The target is the FAD assembly factor SdhE from Rhodobacterales.

Target sequence: MKELGPKGEPRETKLRRLKLRSMRRGIKEMDLILGGFATHGLDQLSDAELAVYDEMLSESDHDMYQWASGQAAAPERFAPLIARAVEGSKLF

Starting nanobody, numbered sequentially along its chain: EVQLVESGGGLVQPGRSLTLSCAASGSTRSFVAMGWYRQAPGKQRELVAAILFVHTKYADSVKGRFTISRDNAKNSIYLQMNSLRPEDTALYYCARMSRGEDRKIYWGQGTQVTVSS

Co-folded model of the target and the binder:
């Protein structure tokens, strides 16, 4: 059976790749936020949400930190996932 | 060293409101979670509300009645407590968590809130 998704990637492979990328960030704050979220939260995202999350991980860590901290507004397509990541990171 | 100074506690009648304040020394706009815990006699200390950046959490028992807020310029957090009930009677503690390297929770001295007729 041919596996289908936005990039033809199976969901299980995408989850593994996104968990790895979430845990290897350029600044410690983003390691903690995204890595914490990735431990238990990524499995709960729909395929559509995972595609947006995949796109978001290509943004700079500086920008994502500004969005997470509220220093700058996140793009509308990323804002719900930024909030979920902070809240699901277990940092508080 | 981090120091936390709570204020605003007191004796109030059921249904009334109080605002608790907590000022932190040496803290800035950094990656730090802060919150309010409470401990009633004979019970364990429990989370009431927490804030990290603009994100907040509440205990189910206080949701809709209590509001946590943060003023980074004053290095302070607040707890607005509305519709107080006798069950809210407790010693309320401000708390600060350092980010990952120092995982110790720093506690204030506590401020007593007593809700009674």
């Amino acid at each position: 059976m041919k596996e289908l998704g936005p990039k033809g990637e199976p969901r299980e492979t995408k989850l593994r790749r996104l968990k790895l990328r979430s845990m290897r960030r350029g600044i410690k704050e983003m390691d903690l936020i995204l890595g914490g979220f990735a431990t238990h939260g990524l499995d709960q995202l729909s395929d559509a949400e995972l595609a947006v999350y995949d796109e978001m991980l290509s943004e700079s860590d500086h920008d994502m930190y500004q969005w997470a901290s509220g220093q700058a507004a996140a793009p509308e397509r990323f804002a719900p996932l930024i909030a979920r990541a902070v809240e699901g990171s277990k940092l508080f | 060293e981090v120091q936390l100074v709570e204020s605003g506690g007191g004796l109030v009648q059921p249904g009334r409101s109080l605002t608790l304040s907590c000022a932190a020394s040496g803290s800035t706009r950094s990656f730090v979670a802060m919150g309010w815990y409470r401990q009633a006699p004979g019970k364990q200390r429990e989370l009431v509300a927490a804030i990290l950046f603009v994100h907040t959490k509440y205990a189910d028992s206080v949701k809709g009645r209590f509001t946590i807020s943060r003023d980074n310029a004053k290095n302070s957090i607040y707890l607005q407590m509305n519709s107080l009930r006798p069950e809210d009677t407790a010693l309320y503690y401000c708390a600060r968590m350092s980010r990952g390297e120092d995982r110790k929770i720093y506690w204030g001295q506590g401020t007593q809130v007593t809700v009674s007729s």

All structures and binding changes described here are computed predictions, not laboratory measurements.

The first design changes the nanobody's Met97 to Arg and is expected to hurt binding. Met97 lies in CDR3 and only grazes the target's Leu91. The variant cannot be placed reliably on the target, so the arginine's contacts are unknown. A charge may be unwelcome beside a leucine, but so faint a contact explains little. The starting nanobody remains the best design so far.

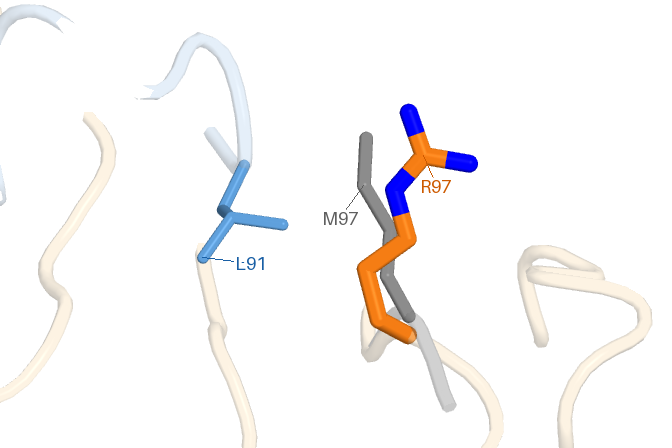
Met97 to Arg, overlaid on the earlier pose near the target's Leu91, with the old side chain gray, the new one orange and the target's residues blue. These views use one predicted model apiece and draw its polar contacts as dashes; some don't hold up in repeat predictions, and the text doesn't count them.

Changing Lys57 to Val, in CDR2, is expected to hurt badly. The lysine lies against the target's Phe92 and forms a hydrogen bond to its backbone. No dependable complex emerges with valine, which is probably too short to reach as far and has no side-chain group to donate a hydrogen bond. Lys57 stays.

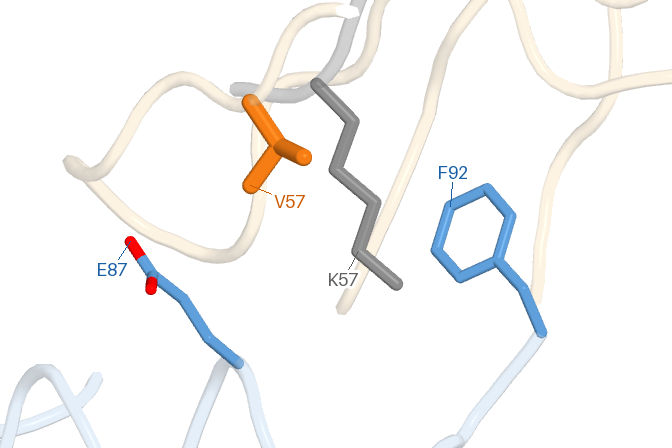
Lys57 to Val, with the target's Glu87 and Phe92.

Pairing Ala33 to Val with Lys57 to Val is also expected to hurt a great deal. Ala33, in CDR1, brushes the target's Leu91 and Phe92, and a larger nonpolar side chain could in principle meet them more fully. The variant's position is uncertain, however, and it is not kept. Since Val57 alone carries a large penalty, this shows only that Val33 does not rescue it.

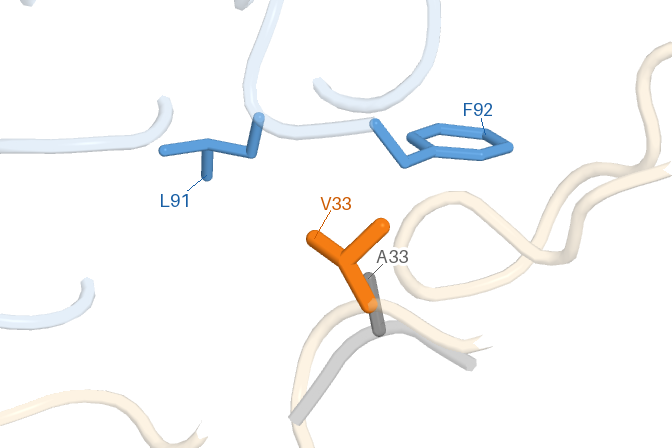
Ala33 to Val, overlaid on the earlier pose beside the target's Leu91 and Phe92.

A design with Lys57 to Tyr is expected to hurt binding severely. Tyrosine offers a ring that might stack with the target's Phe92 and a hydroxyl that can form hydrogen bonds, yet the model finds no convincing arrangement. Size and polarity alone thus seem insufficient. Lysine's flexible chain may be what lets it rest against Phe92 while also reaching the backbone, and it is retained.

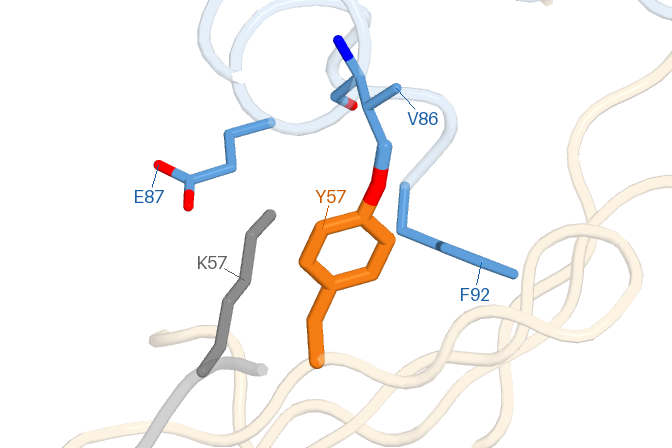
Lys57 to Tyr, with the target's Val86, Glu87 and Phe92.

Together, Ile51 to Leu and Glu101 to Trp are expected to hurt greatly. Both original residues are marginal to the interface: Ile51 in CDR2 skims the target's Phe92, and Glu101 in CDR3 skims its Lys28. Tryptophan removes a negative charge near that lysine, and leucine's different branching could shift CDR2. With no trustworthy complex, the contacts neither explain the size of the loss nor assign it to one replacement. Both are dropped.

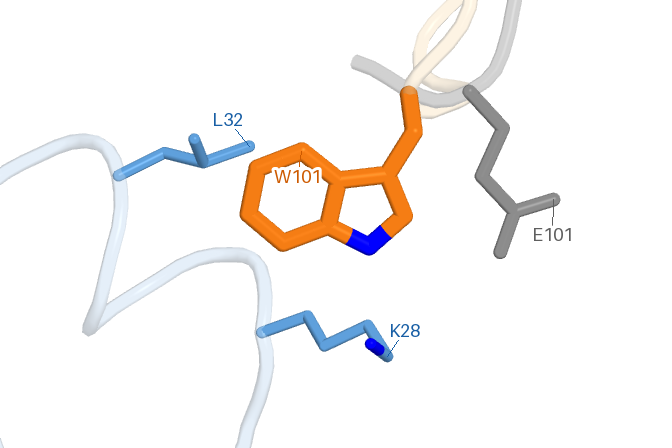
Glu101 to Trp, overlaid on the earlier pose near the target's Lys28 and Leu32.

The next design combines Leu52 to Val with Thr56 to Val, both in CDR2, and is expected to hurt. Leu52 nestles against a nonpolar cluster formed by the target's Val86, Leu91 and Phe92, while Thr56 hardly meets Phe92. The new contacts cannot be read with confidence. A shorter side chain at 52 may leave the cluster less well covered, though losing the threonine hydroxyl could also matter. Neither replacement is kept.

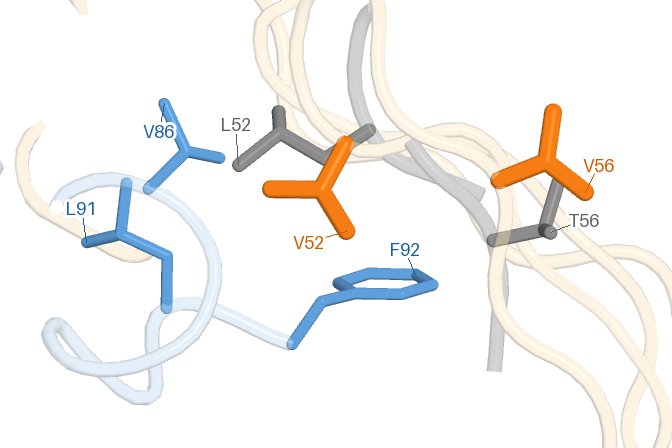
Leu52 to Val and Thr56 to Val, with the target's Val86, Leu91 and Phe92.

Changing Phe31 to Asn along with Phe53 to Asp is expected to hurt badly. Phe31 in CDR1 covers the target's Glu29, Leu32, Ile33 and Leu91, and Phe53 in CDR2 rests on its helical residues Tyr65, Ala68 and Ser69. The variant has no well-defined placement. Small polar side chains probably cannot bury these surfaces as the two rings do, although the share of each replacement is unknown. The start is still the best design so far.

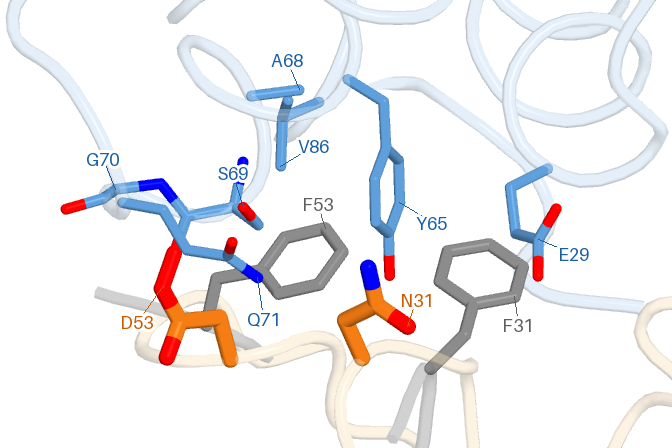
Phe31 to Asn and Phe53 to Asp, with target residues including Glu29, Tyr65, Ala68 and Ser69.

In CDR3, Met97 to Arg combined with Arg99 to Leu is expected to help. Position 97 keeps only a glancing contact with the target's Leu91. Position 99 changes partners: the arginine just reaches the target's Glu29, whereas the leucine settles against Leu91. The nanobody's Leu52 meanwhile loses its own contact with Leu91. Because Arg97 alone is unfavorable, the gain appears to come from Leu99, plausibly through burial of one leucine against another, though it is not tried without Arg97. This becomes the best design so far, and both replacements carry forward.

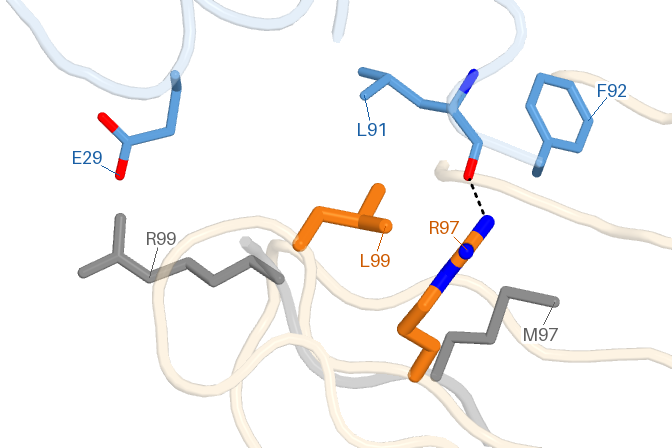
Met97 to Arg and Arg99 to Leu, with the target's Glu29, Leu91 and Phe92.

On that new background, Phe53 to Asn is expected to hurt severely. The ring that lies across the target's Tyr65, Ala68 and Ser69 gives way to a small amide, and the model can no longer seat the nanobody with confidence. This single replacement shows that position 53 matters in its own right, probably because a broad nonpolar face suits the tyrosine ring and alanine methyl opposite it. Phe53 stays.

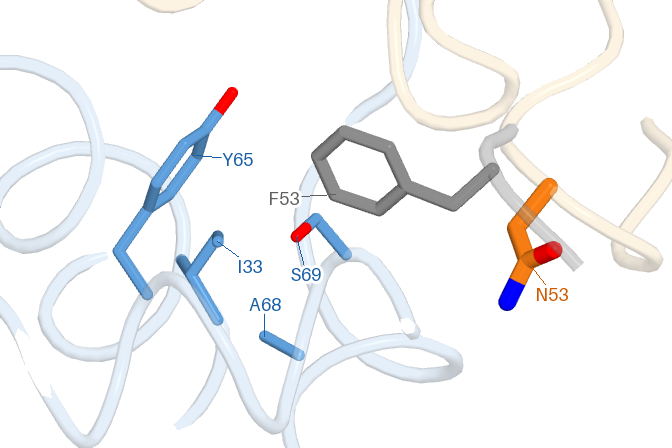
Phe53 to Asn, with the target's Ile33, Tyr65, Ala68 and Ser69.

A design carrying His55 to Trp and Lys57 to Val is expected to hurt a great deal. Tryptophan reproduces what the histidine does in CDR2, forming a hydrogen bond to the backbone of the target's Ala68 and leaning on its Ala83 and Val86. Both side chains have a ring NH suited to such a bond. Val57, by contrast, loses lysine's hydrogen bond and packing with the target's Phe92 and finds no lasting partner. That loss, with the earlier result for Val57 alone, makes it the likelier cause. The pair is discarded, and the effect of Trp55 itself remains open.

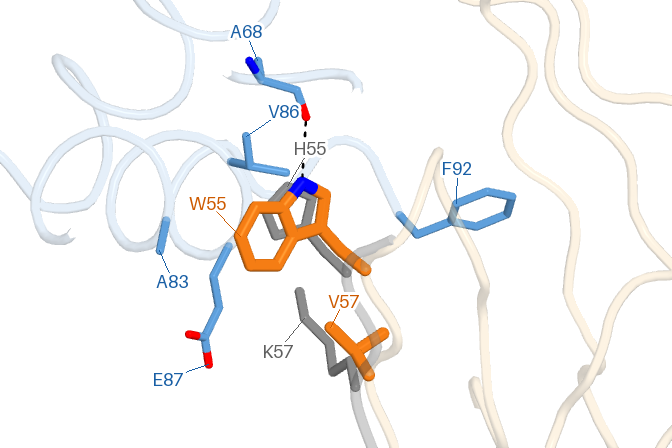
His55 to Trp and Lys57 to Val, with the target's Ala68, Ala83, Val86, Glu87 and Phe92.

Making Ala50 to Tyr and His55 to Ile together is expected to hurt greatly. Ala50, in CDR2, sits directly against the target's Phe92, where a tyrosine may not have room. Isoleucine at 55 could suit the target's Ala83 and Val86, but its side chain cannot supply histidine's hydrogen bond to the Ala68 backbone. Either might be responsible, as the modelled complex is too uncertain to inspect. The best design so far is unchanged.

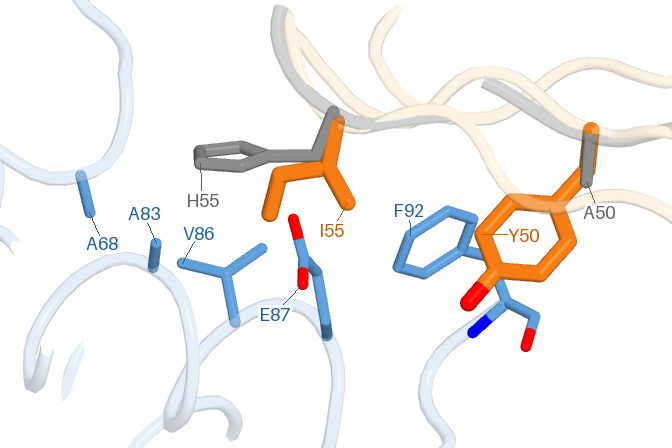
Ala50 to Tyr and His55 to Ile, overlaid on the earlier pose with the target's Ala68, Ala83, Val86, Glu87 and Phe92.

The combination of Phe31 to Lys and His55 to Phe is likewise expected to hurt badly. Lysine could pair with the target's Glu29, but it removes the ring that also covers Leu32 and Ile33. Phenylalanine keeps a ring at 55 while giving up the donor for the target's Ala68 backbone. No reliable placement is available to tell these possible costs apart, and both replacements are set aside.

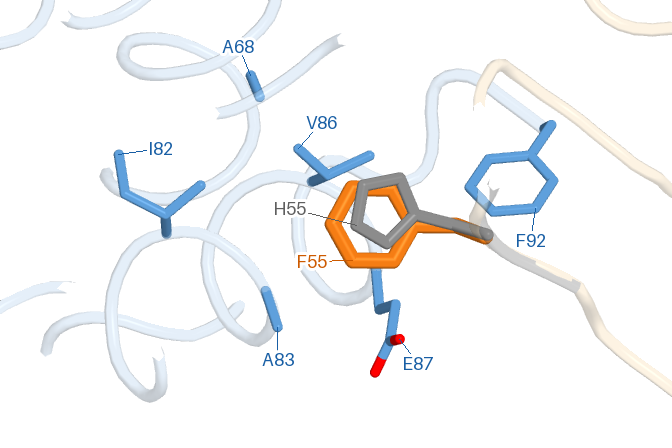
His55 to Phe, overlaid on the earlier pose among target residues including Ala68, Ala83 and Val86.

Changing Gly100 to Leu, in CDR3, is expected to help binding. Glycine makes a hydrogen bond from its backbone to the target's Lys28. Leucine trades this for packing against Lys28 and Glu29, and the nanobody's Leu52 regains its contact with the target's Leu91. Lysine and glutamate have hydrocarbon stretches below their charged tips, and covering these may be worth more than an exposed hydrogen bond. Leu100 joins Arg97 and Leu99 in the best design so far.

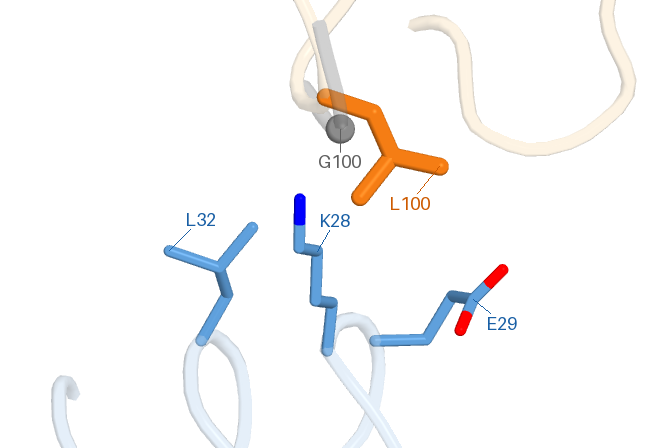
Gly100 to Leu, with the target's Lys28, Glu29 and Leu32.

Adding Ala50 to Met and Arg103 to Leu is expected to hurt. Despite its greater size, methionine only brushes the target's Phe92, against which alanine fits closely. In CDR3, Leu103 loses the arginine's faint contacts with the target's Leu32 and Leu91. Elsewhere, the nanobody's His55 gains a hydrogen bond to the target's Glu87, while its Leu52 comes away from Leu91. Bulk at 50 may disturb the local fit, but the two replacements are not separated, and neither is kept.

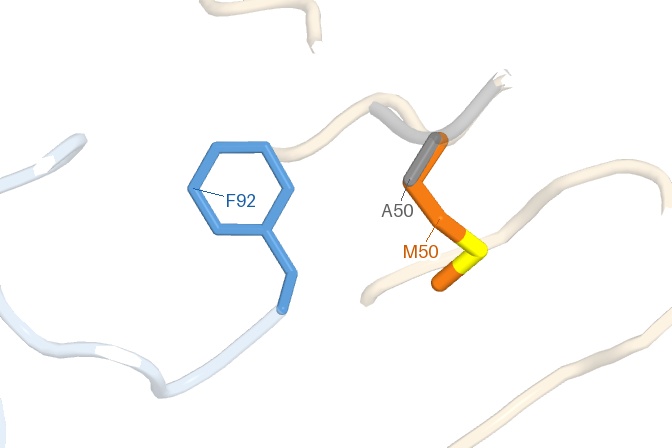
Ala50 to Met, with the target's Phe92.

A design with Ala33 to Val and Lys57 to Glu is expected to hurt binding. In the best design so far, Lys57 lies along the target's Glu87 and Phe92 and forms hydrogen bonds to both backbones. Glutamate still rests on Phe92 but makes neither bond, as expected of a side chain that accepts hydrogen bonds rather than donating them. Val33 meets Phe92 more fully than alanine does, Phe53 reaches the target's Ile33, and His55 bonds to its Glu87. These additions apparently do not offset the lost backbone bonds, although neither replacement is tried alone. Both are dropped.

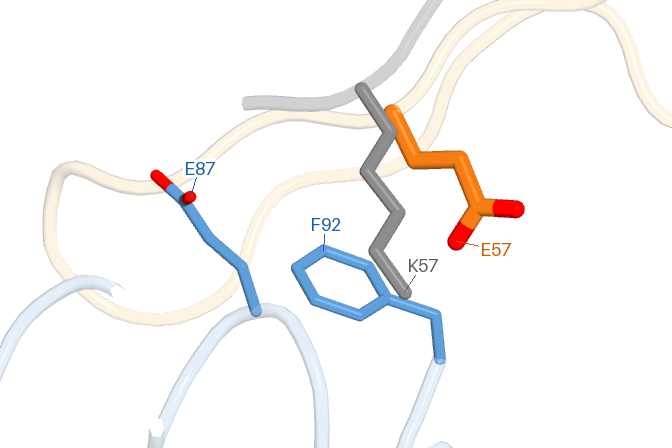
Lys57 to Glu, with the target's Glu87 and Phe92.

The replacement Phe53 to Gln is expected to hurt severely. Glutamine is longer than asparagine, but it too leaves the nanobody without a credible position on the target. Extra reach seems no substitute for a flat nonpolar ring over the target's Tyr65, Ala68 and Ser69, and the phenylalanine is retained.

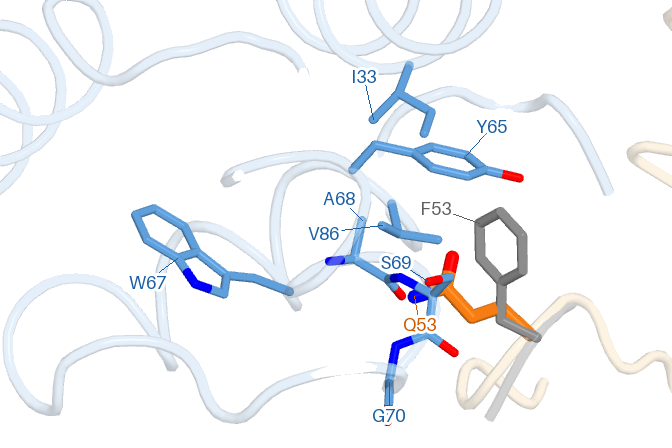
Phe53 to Gln, overlaid on the earlier pose among target residues including Tyr65, Ala68 and Ser69.

In CDR1, Val32 to Asn is expected to leave binding about the same. Neither side chain makes a persistent contact with the target, which probably explains why the change in polarity is tolerated. The nanobody's Leu52 picks up a contact with the target's Val86, without evident benefit. The best design so far keeps Val32.

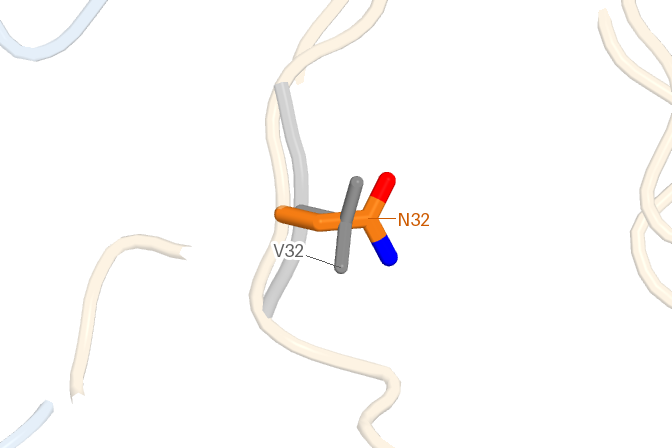
Val32 to Asn, with no target residue near enough to be drawn.

Changing Phe53 to Pro is expected to hurt a great deal. Proline is nonpolar, but its small ring is unlikely to span the target's Tyr65, Ala68 and Ser69 as phenylalanine does, and it may also distort the CDR2 backbone. The resulting complex is uncertain, and the replacement is not kept. What all the variants at 53 share is the loss of a large aromatic side chain.

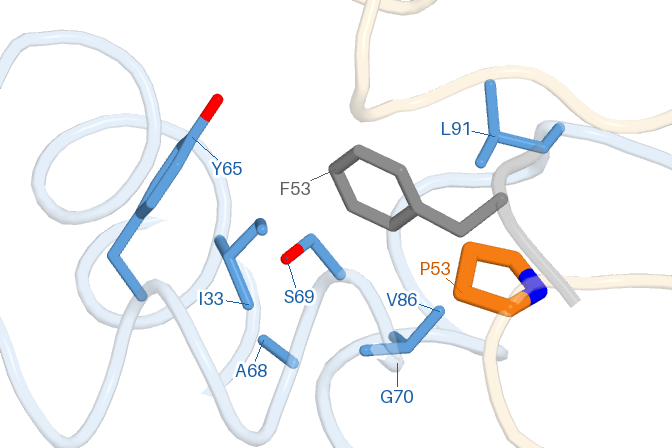
Phe53 to Pro, with target residues including Ile33, Tyr65, Ala68 and Ser69.

The best design overall carries Met97 to Arg, Arg99 to Leu and Gly100 to Leu. Together they are expected to help binding greatly relative to the start, and the modelled interface is moderately confident.

Final sequence: EVQLVESGGGLVQPGRSLTLSCAASGSTRSFVAMGWYRQAPGKQRELVAAILFVHTKYADSVKGRFTISRDNAKNSIYLQMNSLRPEDTALYYCARRSLLEDRKIYWGQGTQVTVSS

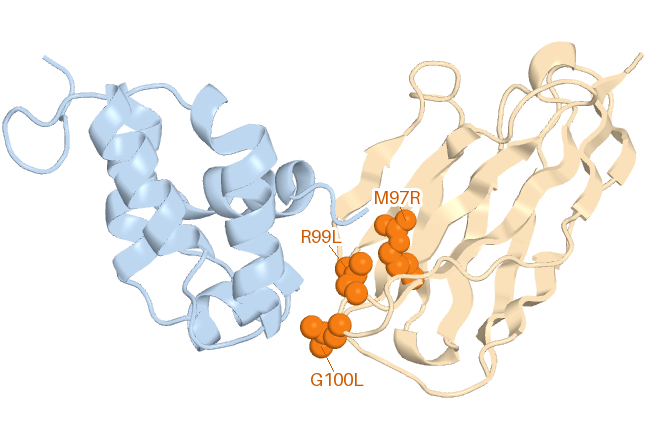
The whole final complex, with the target pale blue, the nanobody pale orange and the side chains that differ from the start as orange spheres.

Against this target, the predictions favor broad nonpolar contact supported by hydrogen bonds to the target's backbone. In CDR2, they favor an aromatic Phe53 over the target's Tyr65, Ala68 and Ser69, and a long, flexible donor, Lys57, reaching the backbones of its Glu87 and Phe92. In CDR3, they favor leucines at 99 and 100, the first against the target's Leu91 and the second along its Lys28 and Glu29.

With less certainty, because the evidence comes from paired replacements, they favor keeping Phe31 on the target's Glu29, Leu32 and Ile33, a small Ala50 beside its Phe92, Leu52 on its Leu91 and Phe92, and a ring at 55 that can donate a hydrogen bond to its Ala68 backbone. They argue against small polar residues or proline at 53, against valine, tyrosine and probably glutamate at 57, and tentatively against bulk at 50.